# Mutating a nanobody against a head-tail adaptor protein

The target was a head-tail adaptor protein from Alphaproteobacteria.

Target sequence: MAVLTMTMMKAGAMRHQITLERMTETVQPSGAVTQIWASYATPRAEVVQQELTDYLSGAGEGTTGTIAFRLWYVPNVSTADRITYNGATYAISGVLEIANGRGLEIRAVTQ

Starting nanobody, numbered sequentially rather than by an antibody scheme: QVQLVESGGGLVQPGRSLRLSCAASGYTIRLAEMAWYRQAPGKQRELVASITFNGTTKYADSVKGRFTISRDNGKNTVYLQMNSLKPEDTAVYYCNVIGFPYWGQGTQVTVSS

Structure prediction before any mutation:
Amino acid sequence: MAVLTMTMMKAGAMRHQITLERMTETVQPSGAVTQIWASYATPRAEVVQQELTDYLSGAGEGTTGTIAFRLWYVPNVSTADRITYNGATYAISGVLEIANGRGLEIRAVTQ
Amino acid sequence: QVQLVESGGGLVQPGRSLRLSCAASGYTIRLAEMAWYRQAPGKQRELVASITFNGTTKYADSVKGRFTISRDNGKNTVYLQMNSLKPEDTAVYYCNVIGFPYWGQGTQVTVSS
């Protein structure tokens, strides 16, 4: 019963590398807005949930895939950020602080 | 395991008030967008109110001006203050972390004379 709460964070399960990216905007002299996504962290993460059929069908069918990661705490992650993982880009849909603030669970959807 | 426990429901007369609480364990709500949903018999679960991590709130039209969602990150708890209750507010109320499949058992609110 209580064991599940104590085992949410497993360092040995964090064998995937993800990239956290944040967007900034620059306004060119012409008035055009340029958006730049820059990496700010490359933590190891556990993949705790993904919908495999959505990945395969969403590429050509307009459906989206979902994925969830658990990782040690990284400051200032928000739903305005995105994740790059295994060559795909994911919009962060939710951020949850777990393990008494020592970790994060992030849920994301393909872009 | 993440747990959400709703409390504060009950049987009340129309026009009265109730305050619901949602206590979270296994995680902290500091970064989470939290929501209250309700489900009346024979109806689909509907969003009642939500609150972002920095305090921005949204409400269903049916409860605007009567209900207030709030959060206390220090107590790891989300509240729903329900004023001017009507019979149509009768439902089981659930809290949830938006974007996550974590739900509590709910708390029953019954508004009748």

All structures and outcomes described here were computed by a predictive model rather than measured, and real binding may differ.

1. For the Y27E variant, predicted affinity rose sharply relative to the starting design. In the binder's CDR1 loop, tyrosine had rested against target L96 and I98. Glutamate kept those contacts and added hydrogen bonds to target T7 and to the backbone of target T7 and A99. The pose shifted, bringing binder V2 onto target L96, while binder T28 and Y102 lost hydrogen bonds to target E97 and E105. Anchoring a carboxylate between target loops probably outweighed those losses. This variant became the baseline, the design on which further mutations were made.

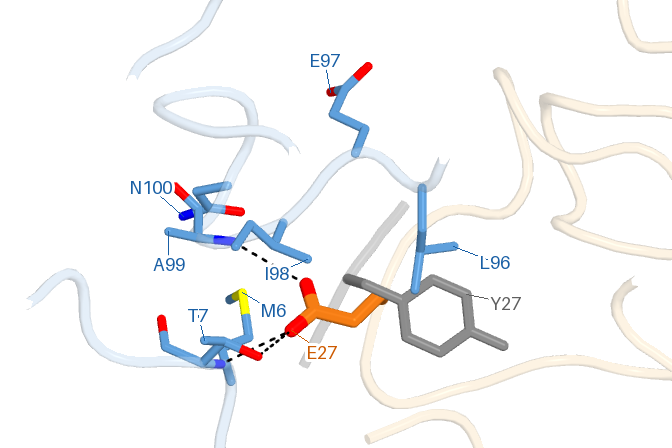
Y27E, with the old side chain in gray, the new one in orange, and target residues including T7, L96, I98 and A99 in blue. Each close-up shows one of several predicted models, with close polar atoms joined by dashes; the text goes by what most predictions agree on, which may be fewer bonds.

2. The binder was altered by G26K+F100N, and its predicted grip loosened greatly. Binder G26 had only grazed target L4 and M6, but F100, in CDR3, had lain across target G94, V95, L96, E105 and R107. The variant could not be placed reliably on the target. Loss of the aromatic ring was a plausible cause, although the two mutations were not separated. Neither was kept.

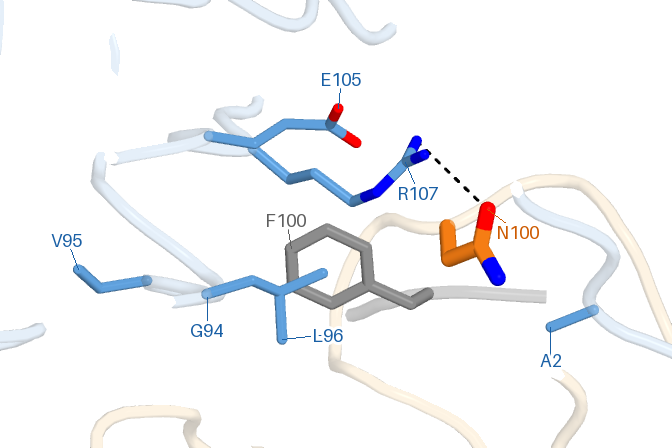
F100N beside target G94, V95, L96, E105 and R107.

3. Introducing I98Y was predicted to lower binding. Both side chains at this CDR3 position made only marginal contact with target S93 and G94, and binder Q1 gained a backbone hydrogen bond with target T7. These contacts did not explain the decline. The binder retained I98.

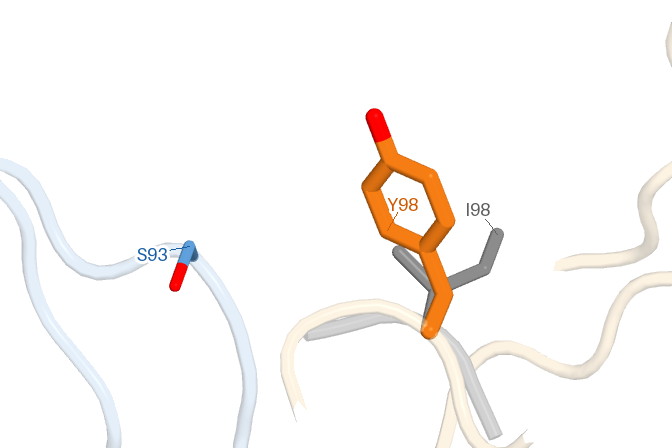
I98Y near target S93.

4. Predicted binding after G99A improved. Glycine in CDR3 had skimmed target S93, G94 and R107, whereas alanine settled against S93. Its methyl group may have filled a small gap beside the target strand, and alanine may also have steadied the loop by restricting its backbone. G99A joined Y27E in the baseline.

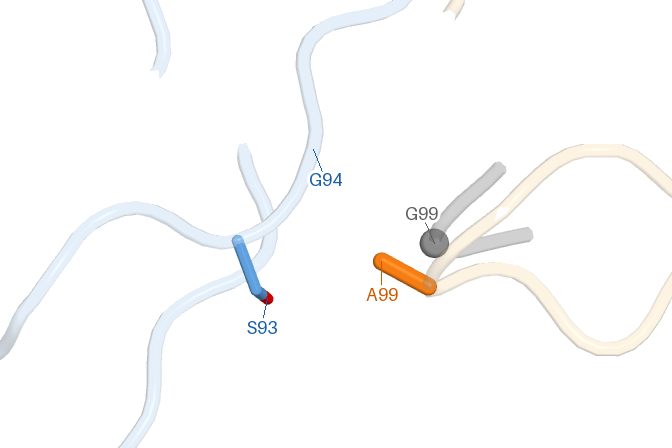
G99A beside target S93 and G94.

5. Following Y102I, predicted binding was essentially unaltered. Either residue at this CDR3 position only brushed target L96. Elsewhere, binder Q1 and R30 gained hydrogen bonds to target T5 and Y73, and binder E33 packed against target T79. However, binder E27 lost a hydrogen bond to target T7, and binder P101 stopped packing against target R107. Gains and losses may have cancelled, and the baseline stood.

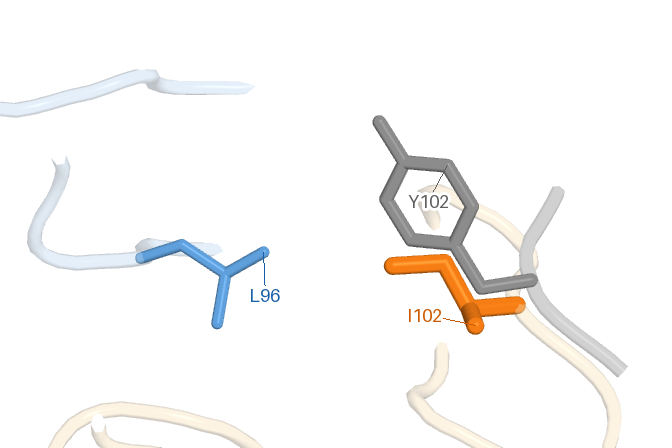
Y102I near target L96.

6. For the T28S+P101D variant, computed affinity stayed about level. Binder T28, in CDR1, had leaned on target E97, and binder P101, in CDR3, on target R107. Serine made only glancing contact, and aspartate found no stable partner, despite the positive charge of that arginine. Neither original contact appeared essential, but the pair was not adopted.

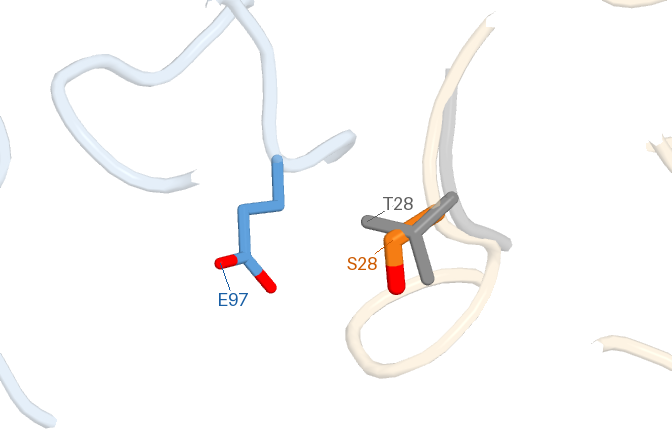
T28S beside target E97.

7. The binder was altered by T28Y, which left its modelled grip much as it was. Tyrosine preserved the packing against target E97 and reached target N100, adding both packing and a hydrogen bond. Meanwhile, binder E33 lost its hydrogen bond to target T79. The longer reach brought no net benefit, so T28 remained.

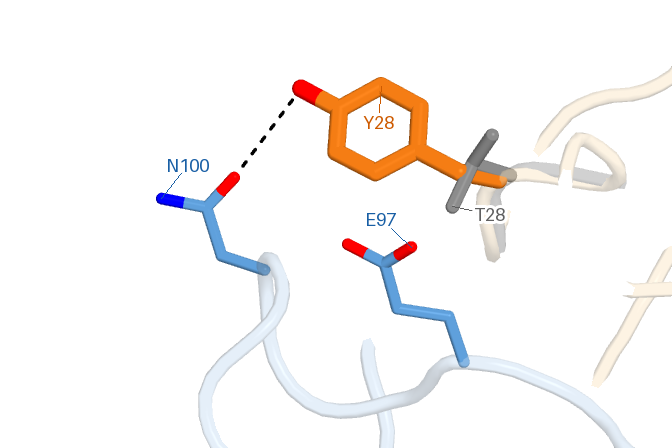
T28Y with target E97 and N100.

8. Introducing T28K was expected to leave binding roughly intact. Lysine lay at the fringe of target L96, E97 and N100 without forming a salt bridge to the glutamate, and the bond from binder E33 to target T79 again disappeared. Position 28 thus seemed to tolerate small, aromatic and charged side chains alike. The baseline was unchanged.

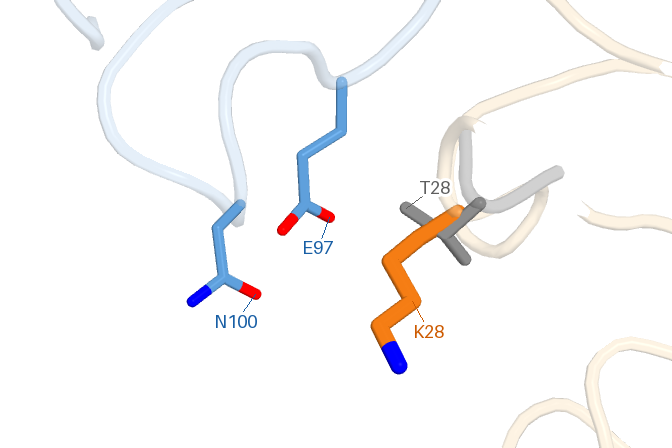
T28K with target E97 and N100.

9. Modelled binding after E33W deteriorated. Glutamate at this CDR1 position had formed a hydrogen bond with target T79, and tryptophan packed against that residue instead. Because variants 7 and 8 had lost the same bond without an evident penalty, the bulk of the indole ring was the likelier problem. The mutation was discarded.

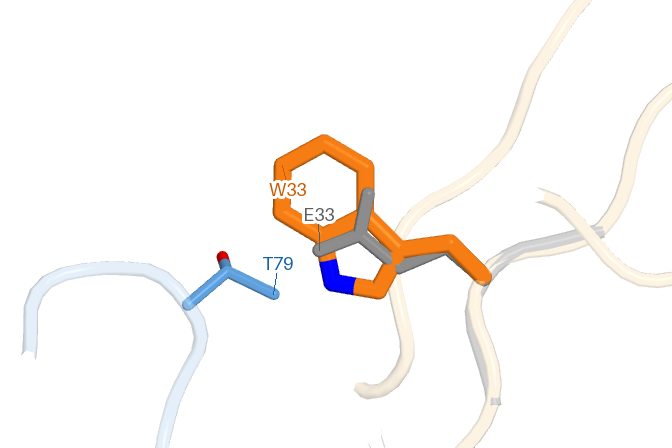
E33W beside target T79.

10. Following E27T, predicted binding was reduced. Threonine bonded to the backbone of target E97 but gave up glutamate's hydrogen bonds to target T7 and A99 and its packing against target I98. The pose shifted: binder T28 and A99 gained hydrogen bonds to target E97 and R107, while binder V2 left target L96. Threonine was probably too short to bridge the target loops, and E27 was retained.

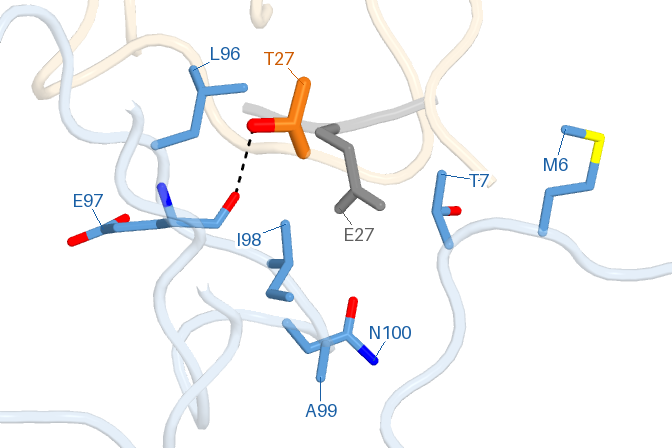
E27T among target T7, E97, I98 and A99.

11. For the A99K variant, predicted affinity fell steeply. Lysine sat against target S93, as alanine had, and the only contact lost was the apparently dispensable bond from binder E33 to target T79. The contacts therefore did not account for so large an effect. A long, positive side chain may have been hard to accommodate near target R107. Alanine stayed.

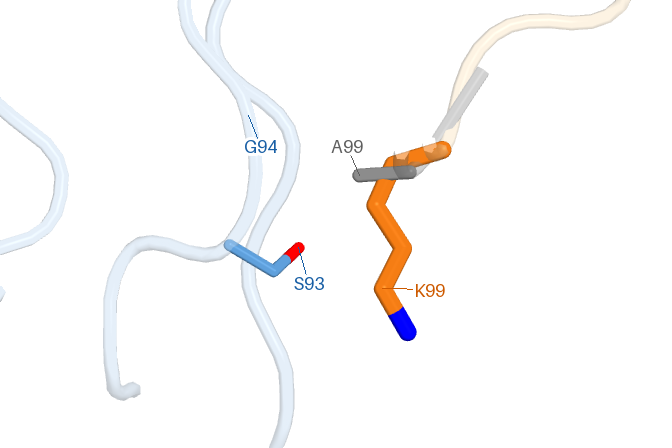
A99K beside target S93 and G94.

12. The binder was altered by E27Y+E33W, and its computed grip became far weaker. The restored tyrosine lay against target L96 and I98 without glutamate's hydrogen bonds, while tryptophan made no lasting contact. As the pose shifted, binder V2 moved from target L96 to M8. Variants 1 and 9 had each favored glutamate at one of these positions, so both mutations probably contributed. Neither was carried forward.

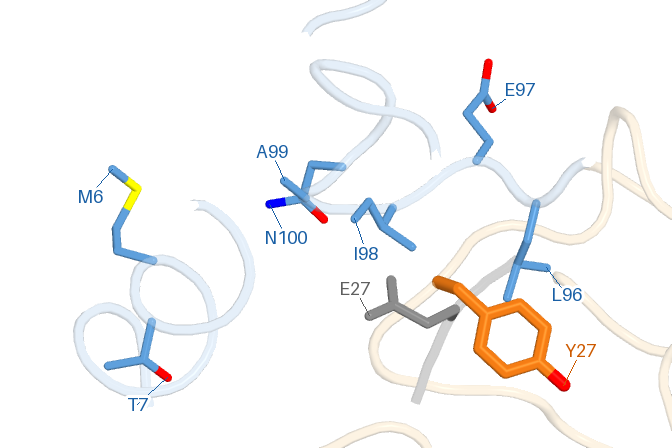
E27Y among target T7, L96, I98 and A99.

13. Introducing F100I was predicted to lower binding severely. Phenylalanine had covered target G94, V95, L96, E105 and R107, but with isoleucine no dependable pose emerged. This single mutation showed that hydrophobicity alone was insufficient here. A broad, flat ring could presumably span the neighboring target strands in a way that a branched side chain could not. F100 was kept.

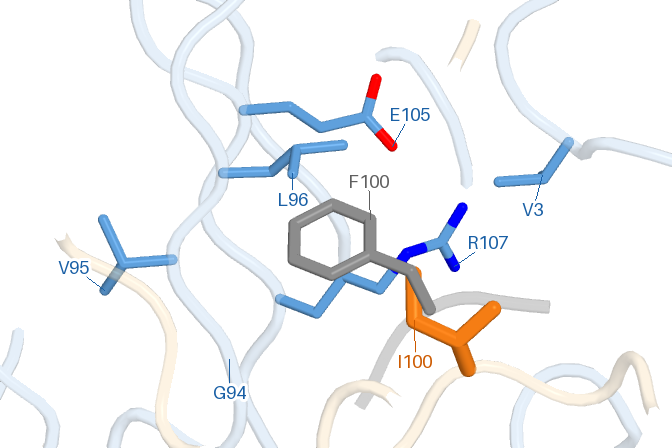
F100I with target G94, V95, L96, E105 and R107.

14. Computed binding after L31Y deteriorated markedly. Leucine in CDR1 had nestled against target V95 and E97. Tyrosine kept the E97 contact and gained packing and a hydrogen bond with target Y73, but lost V95. The larger, more polar side chain probably fitted this site poorly, and its new hydrogen bond did not compensate. L31 remained.

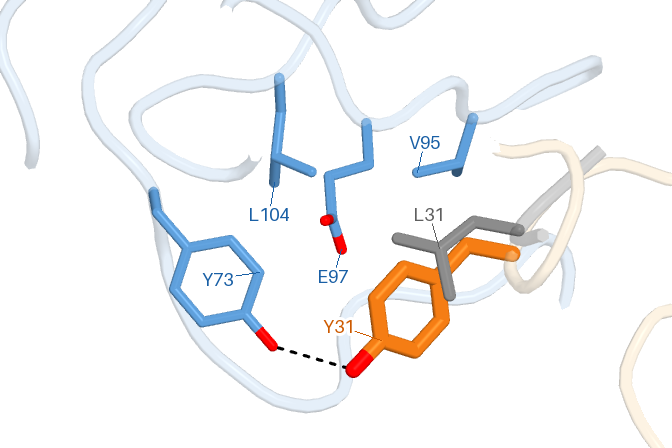
L31Y among target Y73, V95, E97 and L104.

15. Following G26N+E33N, predicted binding was enhanced. Where glycine had hardly met the target's N-terminal segment, binder N26 formed a hydrogen bond to the backbone of target L4 and rested on T5. Binder N33 kept only faint contact with target T79. In addition, binder Q1 packed against target L4 and paired backbones with T5, and binder Y102 regained its hydrogen bond to target E105. Closer engagement of the N-terminal segment was a reasonable explanation, although neither mutation was tested alone. Both entered the baseline.

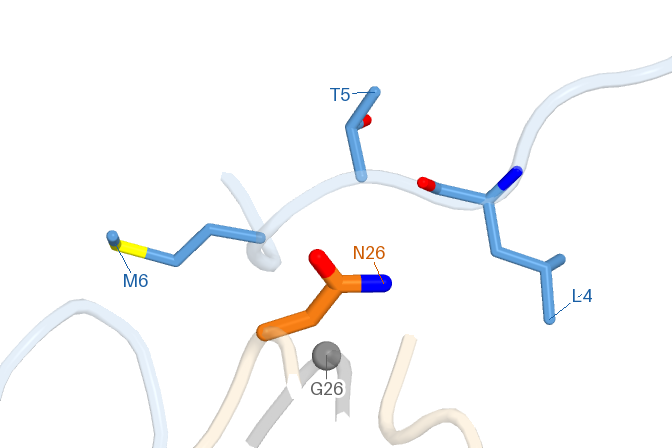
G26N beside target L4, T5 and M6.

16. For the V97L+F100L variant, expected affinity fell far below the baseline. Binder V97, in CDR3, had made only light contact with target V95 and L96, part of the patch covered by binder F100. No reliable pose was found for the variant. This agreed with the earlier replacements of F100, though V97L could also have contributed. Both mutations were dropped.

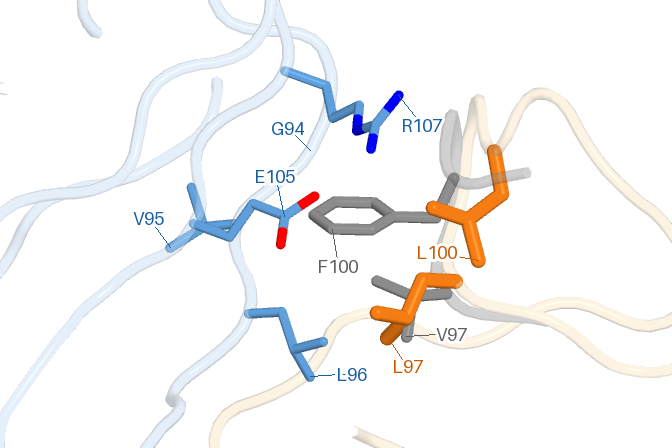
V97L+F100L laid onto the earlier design's pose, with target G94, V95, L96, E105 and R107.

17. The binder was altered by L31I+A32G, and its predicted hold slackened greatly. It adopted a different pose, in which binder I31 merely brushed target T79 and S93, whereas leucine had packed against target E97. Binder G32 paired backbones with target S93, away from alanine's place near target V95 and L96. Altered branching and a more flexible backbone may together have disturbed CDR1. The pair was rejected.

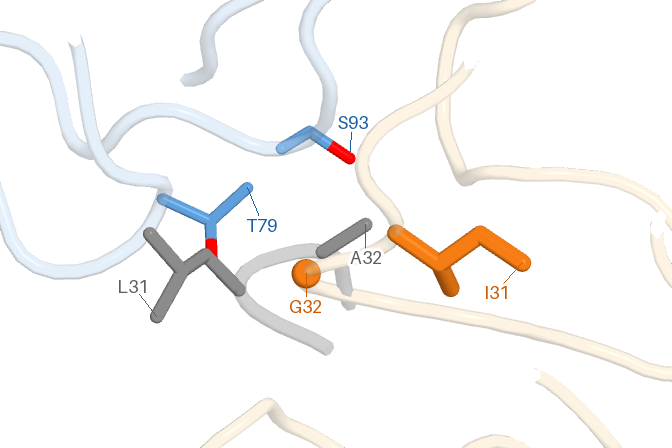
L31I+A32G near target T79 and S93, with the old binder laid onto the new pose.

18. Introducing A99G was predicted to lower binding. Removing the methyl group exchanged packing against target S93 for slight contact with target S93, G94 and R107, although binder N26 gained packing against target L4. This reversal of variant 4 supported the value of alanine in a second background, and A99 was retained.

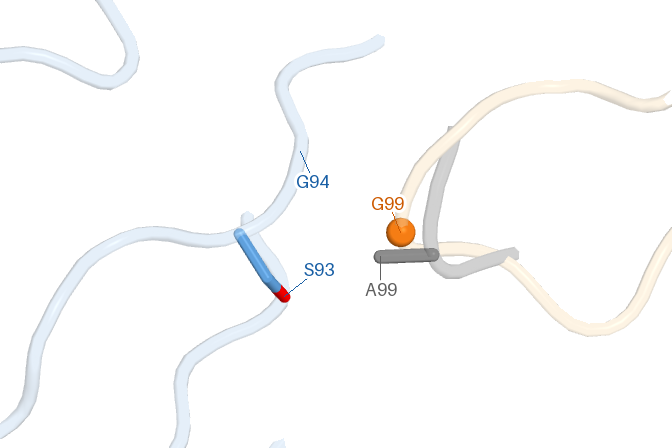
A99G beside target S93 and G94.

The best design was variant 15, which carried G26N+Y27E+E33N+G99A and was predicted, in a confidently modelled complex, to bind far better than the starting nanobody.

Final sequence: QVQLVESGGGLVQPGRSLRLSCAASNETIRLANMAWYRQAPGKQRELVASITFNGTTKYADSVKGRFTISRDNGKNTVYLQMNSLKPEDTAVYYCNVIAFPYWGQGTQVTVSS

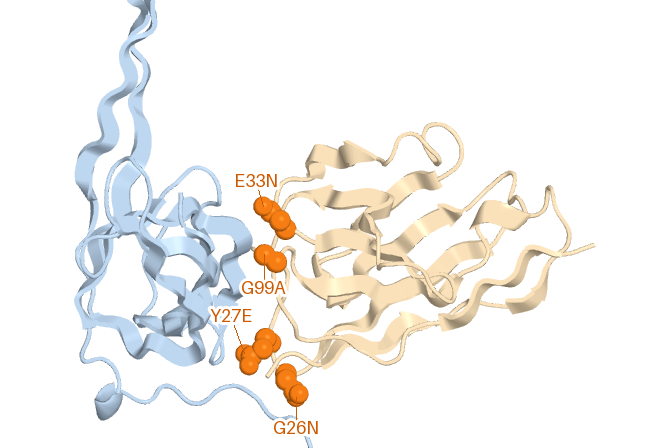
The final complex, with the target in pale blue, the binder in pale orange and the side chains that differ from the start as orange spheres.

Overall, the predictions favored a binder that covered the target strand from S93 to I98 and formed hydrogen bonds with the adjoining loops. In CDR3, this meant phenylalanine at position 100, lying across target G94 to L96, E105 and R107, and a small alanine at position 99 against target S93. In CDR1, it meant glutamate at position 27 to reach target T7 and A99, and leucine at position 31 against target E97. Asparagines at binder positions 26 and 33 were favored as a pair, with N26 and framework Q1 engaging target L4 and T5. Binder R30 formed a salt bridge with target E97 but was never varied, while binder positions 28, 101 and 102 tolerated the substitutions tried.

The predictions argued against removing the ring at binder position 100, replacing the glutamate at 27, placing glycine or lysine at 99, or introducing large aromatic residues at 31, 33 or 98. Added contacts alone did not ensure stronger predicted binding; each side chain apparently also had to suit the size and shape of its site.